Replacing side chains in a minibinder for a Knr4/Smi1-like protein

The target is a Knr4/Smi1-like domain-containing protein from Lachnospiraceae: MDSLNFKNMIKEFSNKRPLLLSLNTDQKAAEEMITDVEKYYDIKLPKQYKEFVKDYGGGYFGFIVVFSCDHNSMFYIKDNVAKNWIYEKNFIPIIDLETGDFWGFEIKEGICQKTVGLYSHEEDEIQESTMDFFDVLIKYGFKSKI

The starting binder has 66 residues: SREEGNRFLAKFVPHHLKVNFSAAENGESDMTPADIYSELGKKLGEAAEMVSEVMEEEEAAEKAEQ

Backbone model:
Amino acid sequence: MDSLNFKNMIKEFSNKRPLLLSLNTDQKAAEEMITDVEKYYDIKLPKQYKEFVKDYGGGYFGFIVVFSCDHNSMFYIKDNVAKNWIYEKNFIPIIDLETGDFWGFEIKEGICQKTVGLYSHEEDEIQESTMDFFDVLIKYGFKSKI
Amino acid sequence: SREEGNRFLAKFVPHHLKVNFSAAENGESDMTPADIYSELGKKLGEAAEMVSEVMEEEEAAEKAEQ
Repeated sequence: MDSLNFKNMIKEFSNKRPLLLSLNTDQKAAEEMITDVEKYYDIKLPKQYKEFVKDYGGGYFGFIVVFSCDHNSMFYIKDNVAKNWIYEKNFIPIIDLETGDFWGFEIKEGICQKTVGLYSHEEDEIQESTMDFFDVLIKYGFKSKI
Repeated sequence: SREEGNRFLAKFVPHHLKVNFSAAENGESDMTPADIYSELGKKLGEAAEMVSEVMEEEEAAEKAEQ
């Protein structure tokens, strides 16, 4: 979904179910915090993820956890995602389902793809999807129809 | 799923306690420990009702697709 639709859905959901967003969020990322993460993994992060961490921070987000660029958070991506994910699977976990599974971005030539993939720990495989990052946040973070 | 709801509620208690005890210790709130626990009980009940509603809506949406 586009940025305007995502922002409108977040606002509506925050009014309807404020307790679901009542857990603390991570610090909103400055541009240099994002660039530091990109340099560390030698990747380019998707536009929607960068927008999200700038505007909302990350961490707890409804029913899911979003790894963030906040180095003071227990959800800081550099503390939660080892570089071997990129080397071995061409994948960077971004959303922790807390089951051993993750939503994340597949990586091609250092560039994160726009659509999310699902890592299954039972199969040790990434399943492709047609959803973008905002789609996954709404559908699985808030259990809302997109 | 019920497991997703349970995980959310499990985070709610330590989060609520941390936020409210920190605020009282910093002088940002005049809540006593008893006030904090009473408020937790109320908010946890509200959170459980919200989670129940979300799970019922998810279940109803799945049936509507059958």

The site combines a nonpolar patch, formed by the target's Leu19, Leu20, Leu23 and Phe63, with charged residues including Arg17, Glu98 and Lys143. The binder meets it with two helices: the first supplies positions such as 8, 11, 12 and 15, the second 50, 54 and 58. Every structure and outcome here is a computed prediction, and nothing has been measured.

Design 1. We begin with aspartate in place of the binder's Glu53, which only grazes the target's Arg17. Predicted binding is about the same. The shorter acid also just brushes Arg17, while elsewhere the binder's His15 gains a hydrogen bond to the target's Asn24 backbone and Val51 leaves Phe63. The starting design remains the running best.

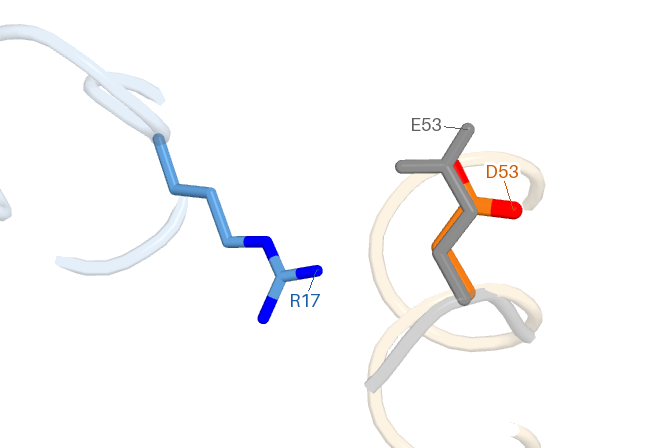
Aspartate (orange) in place of Glu53 (gray), with the target's Arg17 (blue). Only one of the repeated predictions is pictured each time, with dashes for its possible hydrogen bonds; the text goes by what most predictions agree on, which may be fewer bonds.

Design 2. Next come alanine in place of Glu53 and methionine in place of Ala61, second-helix residues that hardly reach the target's Arg17 and Lys145, respectively. The prediction is essentially unchanged. Methionine now rests against Lys145 and His15 again bonds to the Asn24 backbone, but these additions bring no net benefit, and neither replacement is kept.

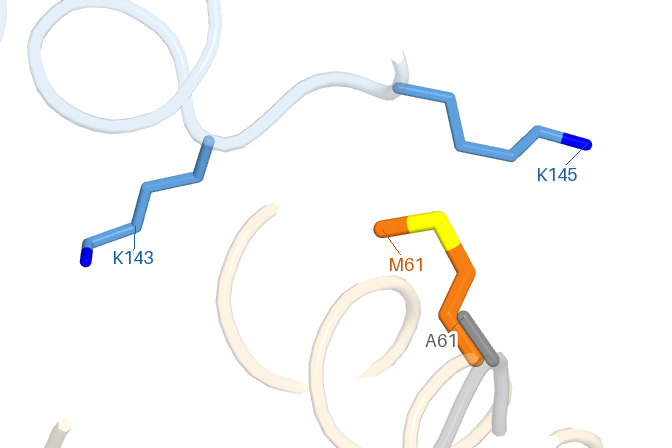
Methionine in place of Ala61, with the target's Lys143 and Lys145.

Design 3. Here we have valine in place of Phe8 and isoleucine in place of Ala47. Phe8 lies against the target's Leu20, Leu23, Gly62 and Phe63, while Ala47 skims Leu19. This design is predicted to bind more weakly, and no reliable pose emerges. Valine may leave the nonpolar patch underfilled, or isoleucine may crowd its neighbors.

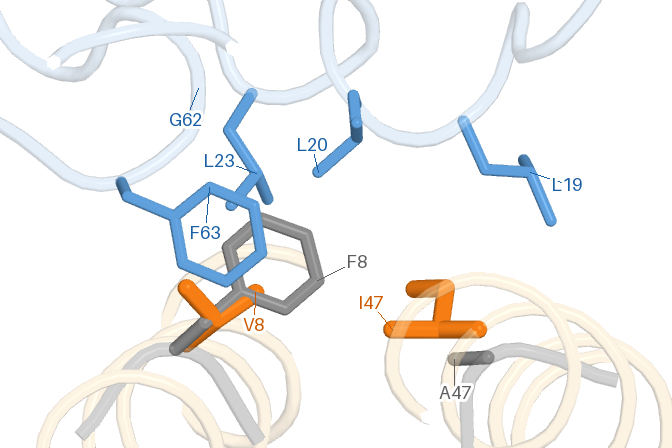
Valine in place of Phe8 and isoleucine in place of Ala47, with the target's Leu19, Leu20, Leu23, Gly62 and Phe63.

Design 4. Now take phenylalanine in place of His15 and isoleucine in place of Met50. The histidine hydrogen-bonds to the target's Ser22 backbone and touches Leu23 and Asn24; the methionine meets Arg17 and Leu20. Modelled binding holds roughly level. Phe15 touches Leu23 and Thr25, Ile50 adds Leu19, and the binder's His16 bonds to Ser22, perhaps offsetting the lost hydrogen bond. The running best stands.

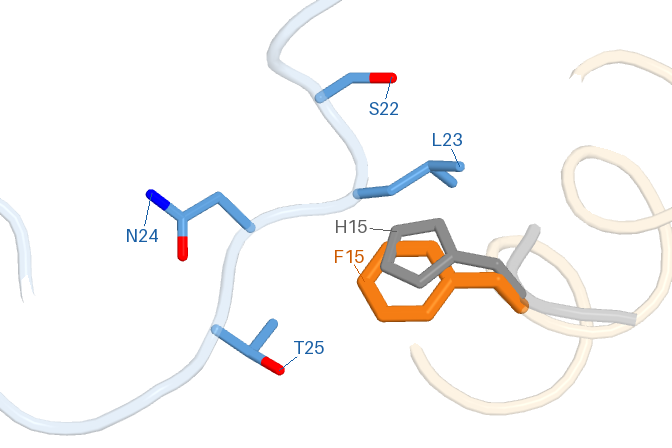
Phenylalanine in place of His15, with the target's Ser22, Leu23, Asn24 and Thr25.

Design 5. This one has alanine in place of Glu46, which scarcely touches the target's Leu19, and proline in place of Val54, which nestles against Arg17, Phe63 and Lys143. It is predicted to bind far more weakly, with no trustworthy placement. Proline is the likelier culprit, since it cannot donate the backbone hydrogen bond a helix needs, though the pair is not separated.

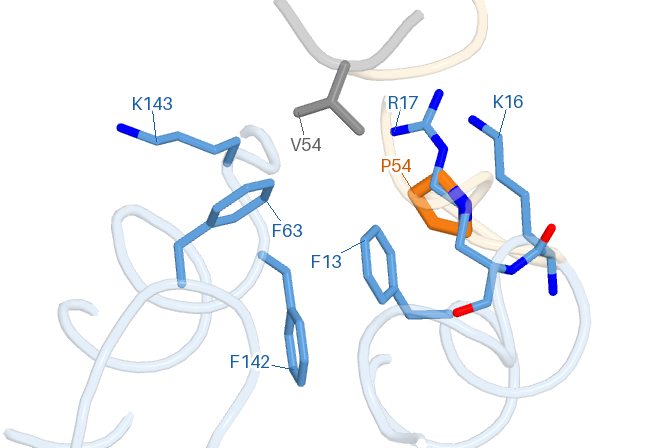
Proline in place of Val54, laid onto the earlier pose, with the target's Arg17, Phe63 and Lys143.

Design 6. Consider arginine in place of Lys11 and tyrosine in place of Val54, the valine we just met. Lys11 touches the target's Leu23 and Tyr60 and forms a salt bridge with Glu98. The pair is predicted to bind more weakly. Arginine preserves the lysine's contacts, and tyrosine adds hydrogen bonds to Arg17 and the Phe142 backbone. But the binder's Val51 and Met55 leave Phe63, and Glu58 stops lying against Lys143, suggesting that the large ring props the helix away.

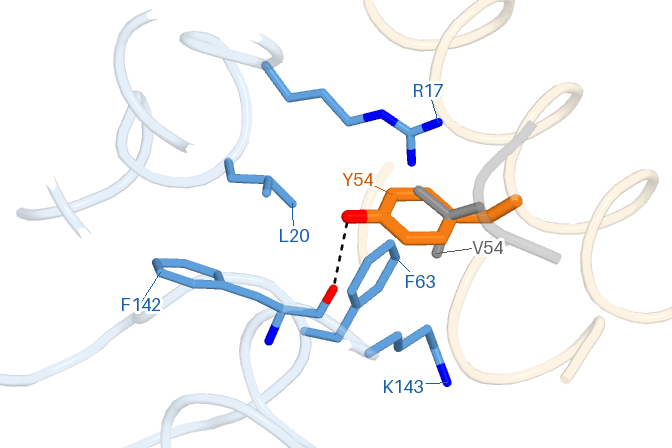
Tyrosine in place of Val54, with the target's Arg17, Leu20, Phe63, Phe142 and Lys143.

Design 7. We turn to isoleucine in place of Val51, which leans on the target's Phe63. Predicted binding shows no real change. Isoleucine touches the same ring, so the extra carbon seems tolerated without being useful, and valine stays.

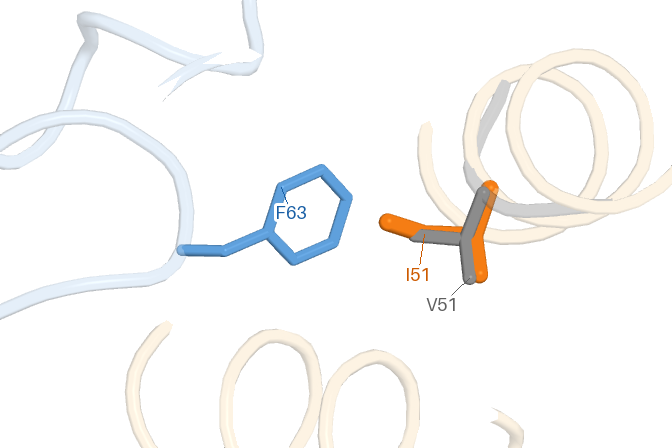
Isoleucine in place of Val51, with the target's Phe63.

Design 8. Next is asparagine in place of His15, whose partners are the target's Ser22, Leu23 and Asn24. This design is predicted to bind more tightly and becomes the running best. Asparagine stays on Leu23 and bonds to the backbone of Asn24 instead of Ser22. Its compact amide may suit this loop, although histidine makes that bond in designs 1 and 2 without a gain, so the bond alone is no explanation.

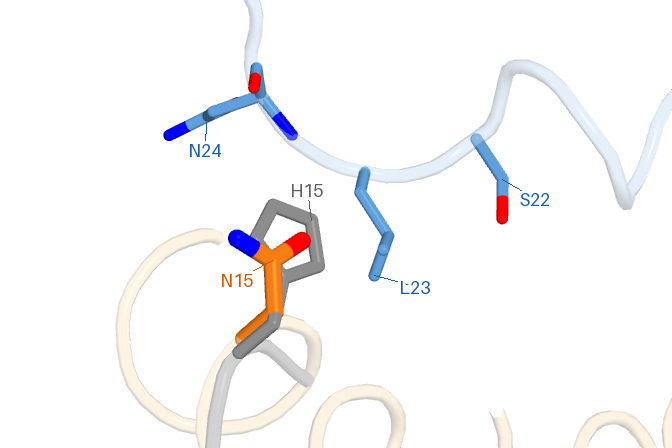
Asparagine in place of His15, with the target's Ser22, Leu23 and Asn24.

Design 9. With Asn15 carried forward, we try aspartate in place of Glu58, which lies along the target's Lys143 and pairs with its charge. Computed binding is much as before. Aspartate keeps the contact but loses the salt bridge, which therefore seems to contribute little. Glutamate stays.

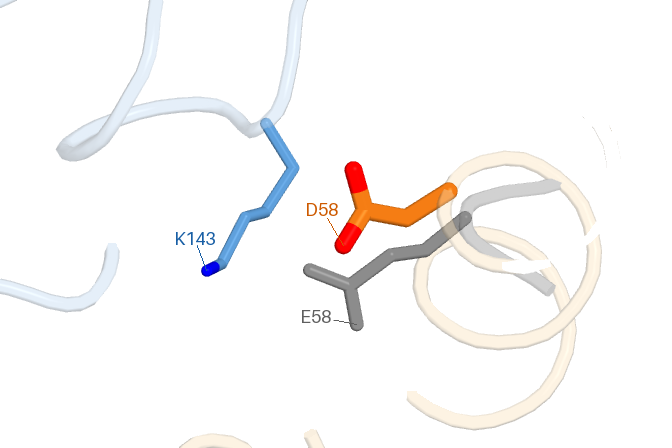
Aspartate in place of Glu58, with the target's Lys143.

Design 10. Here there is phenylalanine in place of both Lys11 and Met50. The lysine meets the target's Leu23, Tyr60 and Glu98; the methionine now touches Arg17, Leu19 and Leu20. The result is predicted to bind much more weakly, and its pose is uncertain. Losing the charge opposite Glu98 could be responsible, as could a rigid ring at position 50.

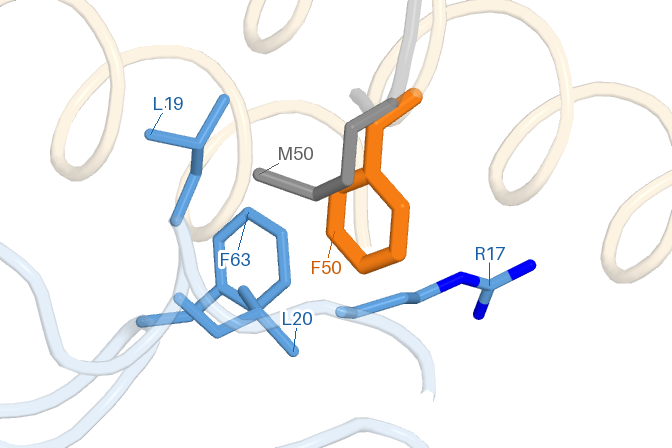
Phenylalanine in place of Met50, laid onto the earlier pose, with the target's Arg17, Leu19, Leu20 and Phe63.

Design 11. At the binder's tip we have alanine in place of Ser1, which makes only glancing contact with the target's Lys143. The design is predicted to bind far more weakly, with no dependable pose. The contacts do not explain this. Serine can cap the start of a helix, but that is only a guess here.

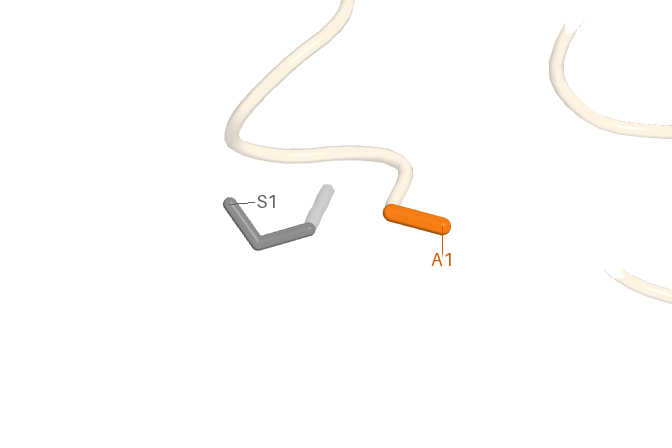
Alanine in place of Ser1, with no target residue close enough to draw.

Design 12. Now we have glutamate in place of both Met50 and Ala61. Met50 lies against the target's Arg17, Leu19 and Leu20, and Ala61 has no consistent partner. This design is predicted to bind far more tightly, and both replacements enter the running best. Glu50 keeps the methionine's contacts and adds hydrogen bonds to the backbone of Leu19 and Leu20, plausibly satisfying exposed amide groups at the start of a target helix. Glu61 reaches Lys145, while the binder's His16 engages Ser22 and Ala47 settles on Leu19. Either replacement may contribute.

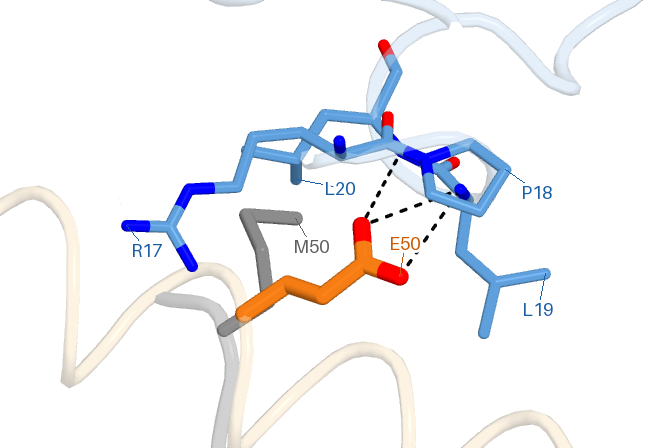
Glutamate in place of Met50, with the target's Arg17, Pro18, Leu19 and Leu20.

Design 13. Next come glutamate in place of Phe8 and serine in place of Val54. The ring covers the target's Leu20, Leu23 and Phe63, and the valine touches Arg17, Phe63 and Lys143. The combination is predicted to bind much more weakly and finds no convincing pose. Both replacements bring polar groups to Phe63, probably costing nonpolar packing.

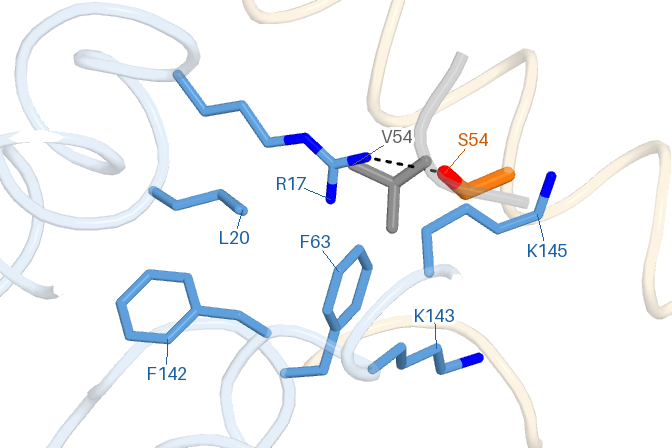
Serine in place of Val54, with the target's Arg17, Leu20, Phe63 and Lys143.

Design 14. Take tryptophan in place of Phe12, which rests on the target's Leu19. This single replacement is predicted to bind far more weakly. Tryptophan trades Leu19 for Leu23 and hydrogen-bonds to Ser22, while the binder's Asn15 loses its bond to Asn24 and His16 loses Ser22. The larger ring appears to disturb its neighbors' hold on the loop.

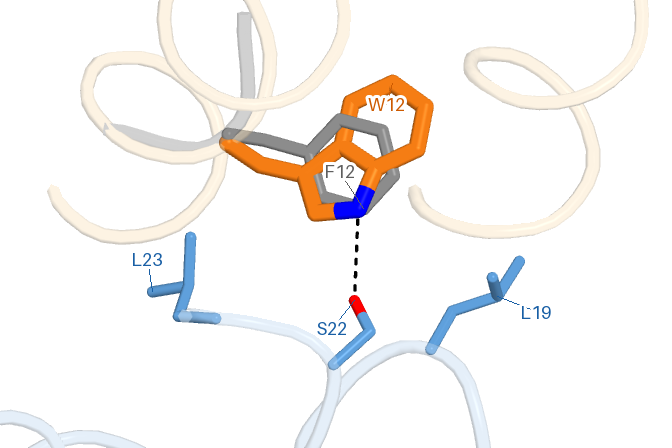
Tryptophan in place of Phe12, with the target's Leu19, Ser22 and Leu23.

Design 15. Here we have tyrosine in place of Phe8, on the nonpolar patch, and glutamine in place of Glu53, which in the running best forms a salt bridge with the target's Arg17. Together they are predicted to bind more weakly. Tyrosine keeps the packing and bonds to the Leu19 backbone, while glutamine holds Arg17 through a neutral hydrogen bond. The binder also loses packing against Lys143 and Lys145, so a shifted pose or the missing charge may outweigh the new bond.

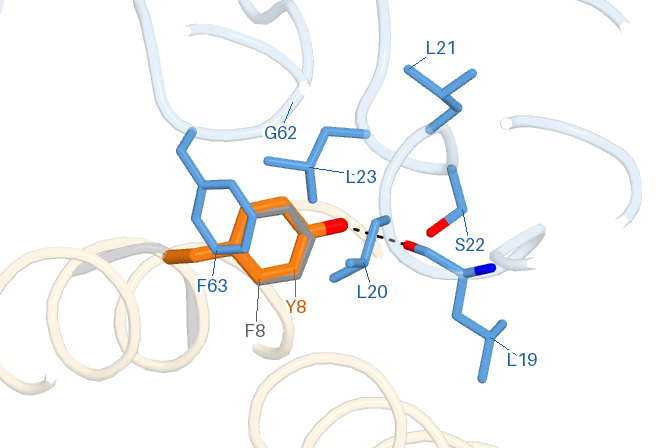
Tyrosine in place of Phe8, with the target's Leu19, Leu20, Leu23, Gly62 and Phe63.

Design 16. This one carries methionine in place of Phe8, again facing the target's Leu20, Leu23 and Phe63, and aspartate in place of Glu65, which pairs with Lys145. It is predicted to bind far more weakly. Both new residues keep those partners, and the binder's Val51 even gains Leu20, so the contacts leave the drop unexplained. Perhaps a flexible chain fills the patch less well than a flat ring.

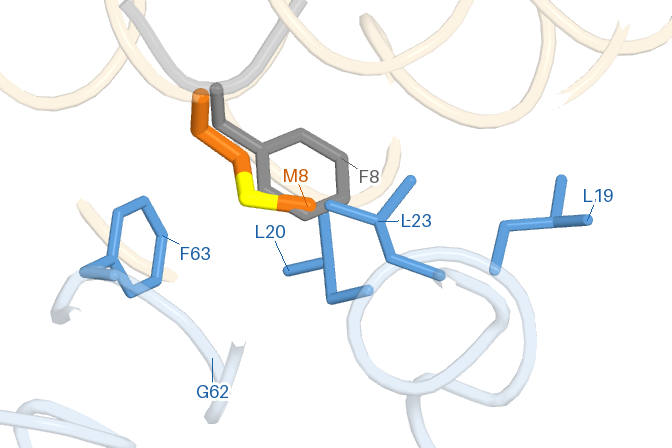
Methionine in place of Phe8, with the target's Leu19, Leu20, Leu23, Gly62 and Phe63.

Design 17. Consider phenylalanine in place of Glu50, which touches the target's Arg17 and bonds to the backbone of Leu19 and Leu20. The design is predicted to bind much more weakly, without a reliable pose. The ring cannot make those bonds, and it is probably too bulky as well, since methionine and isoleucine also lack them yet hold a pose.

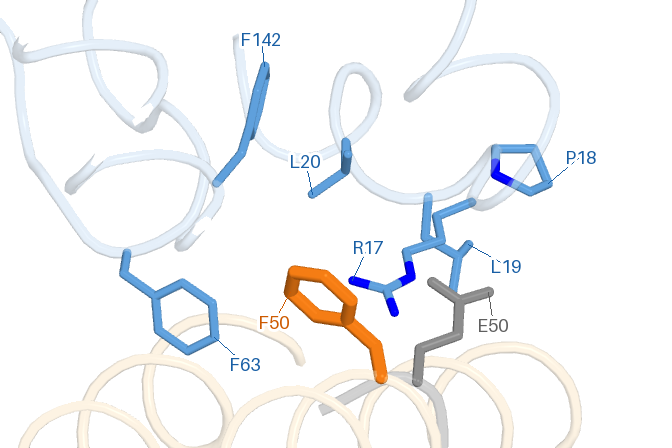
Phenylalanine in place of Glu50, with the target's Arg17, Pro18, Leu19 and Leu20.

Design 18. Now take glycine in place of Pro14, which has no regular target contact, and glutamine in place of Glu50, beside the target's Arg17, Leu19 and Leu20. The pair is predicted to bind more tightly and becomes the running best. Gln50 retains the packing and the Leu19 backbone bond, though not the Leu20 bond, so a charge seems unnecessary here. Gly14 stays off the target, but removing proline may relax the first helix: the binder's Phe8 gains Gly62, Lys11 packs against Glu98 and Phe12 reaches Leu23, although His16 leaves Ser22. The credit cannot be divided.

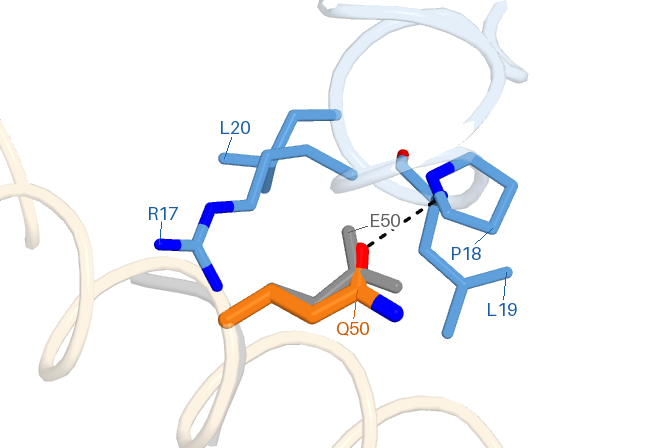
Glutamine in place of Glu50, with the target's Arg17, Pro18, Leu19 and Leu20.

Design 18 is the best overall. It carries Gly14, Asn15, Gln50 and Glu61, has a confidently modelled interface, and is predicted to bind far more tightly than the starting design.

Its sequence is: SREEGNRFLAKFVGNHLKVNFSAAENGESDMTPADIYSELGKKLGEAAEQVSEVMEEEEAEEKAEQ

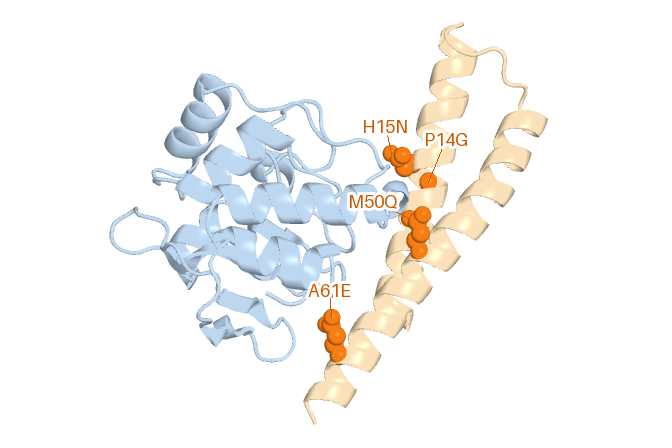
The final complex, with the target pale blue, the binder pale orange and the side chains that differ from the start as orange spheres.

So what does this target want? The predictions favor a snug nonpolar center: phenylalanine at binder position 8 over the target's Leu20, Leu23 and Phe63, phenylalanine at 12 on Leu19, and valine at 54 against Phe63, flanked by valine or isoleucine at 51 and methionine at 55. Every design altering 8 or 54 fares worse, though each includes a second replacement.

Beside that center, they favor slim polar side chains that reach the target's backbone: asparagine at 15 for Asn24, and glutamine or glutamate at 50 for Leu19. Around the rim, the final model pairs the binder's Lys11 with Glu98, Glu4 with Lys143, Glu53 and Glu57 with Arg17, and Glu65 with Lys145, although shortening the acid at 53 or 58 makes little difference where tried.

The predictions argue against tryptophan at 12, phenylalanine at 50 and alanine at 1, and, less directly, against proline, serine or tyrosine at 54. An added hydrogen bond is unlikely to help when the side chain making it displaces its neighbors.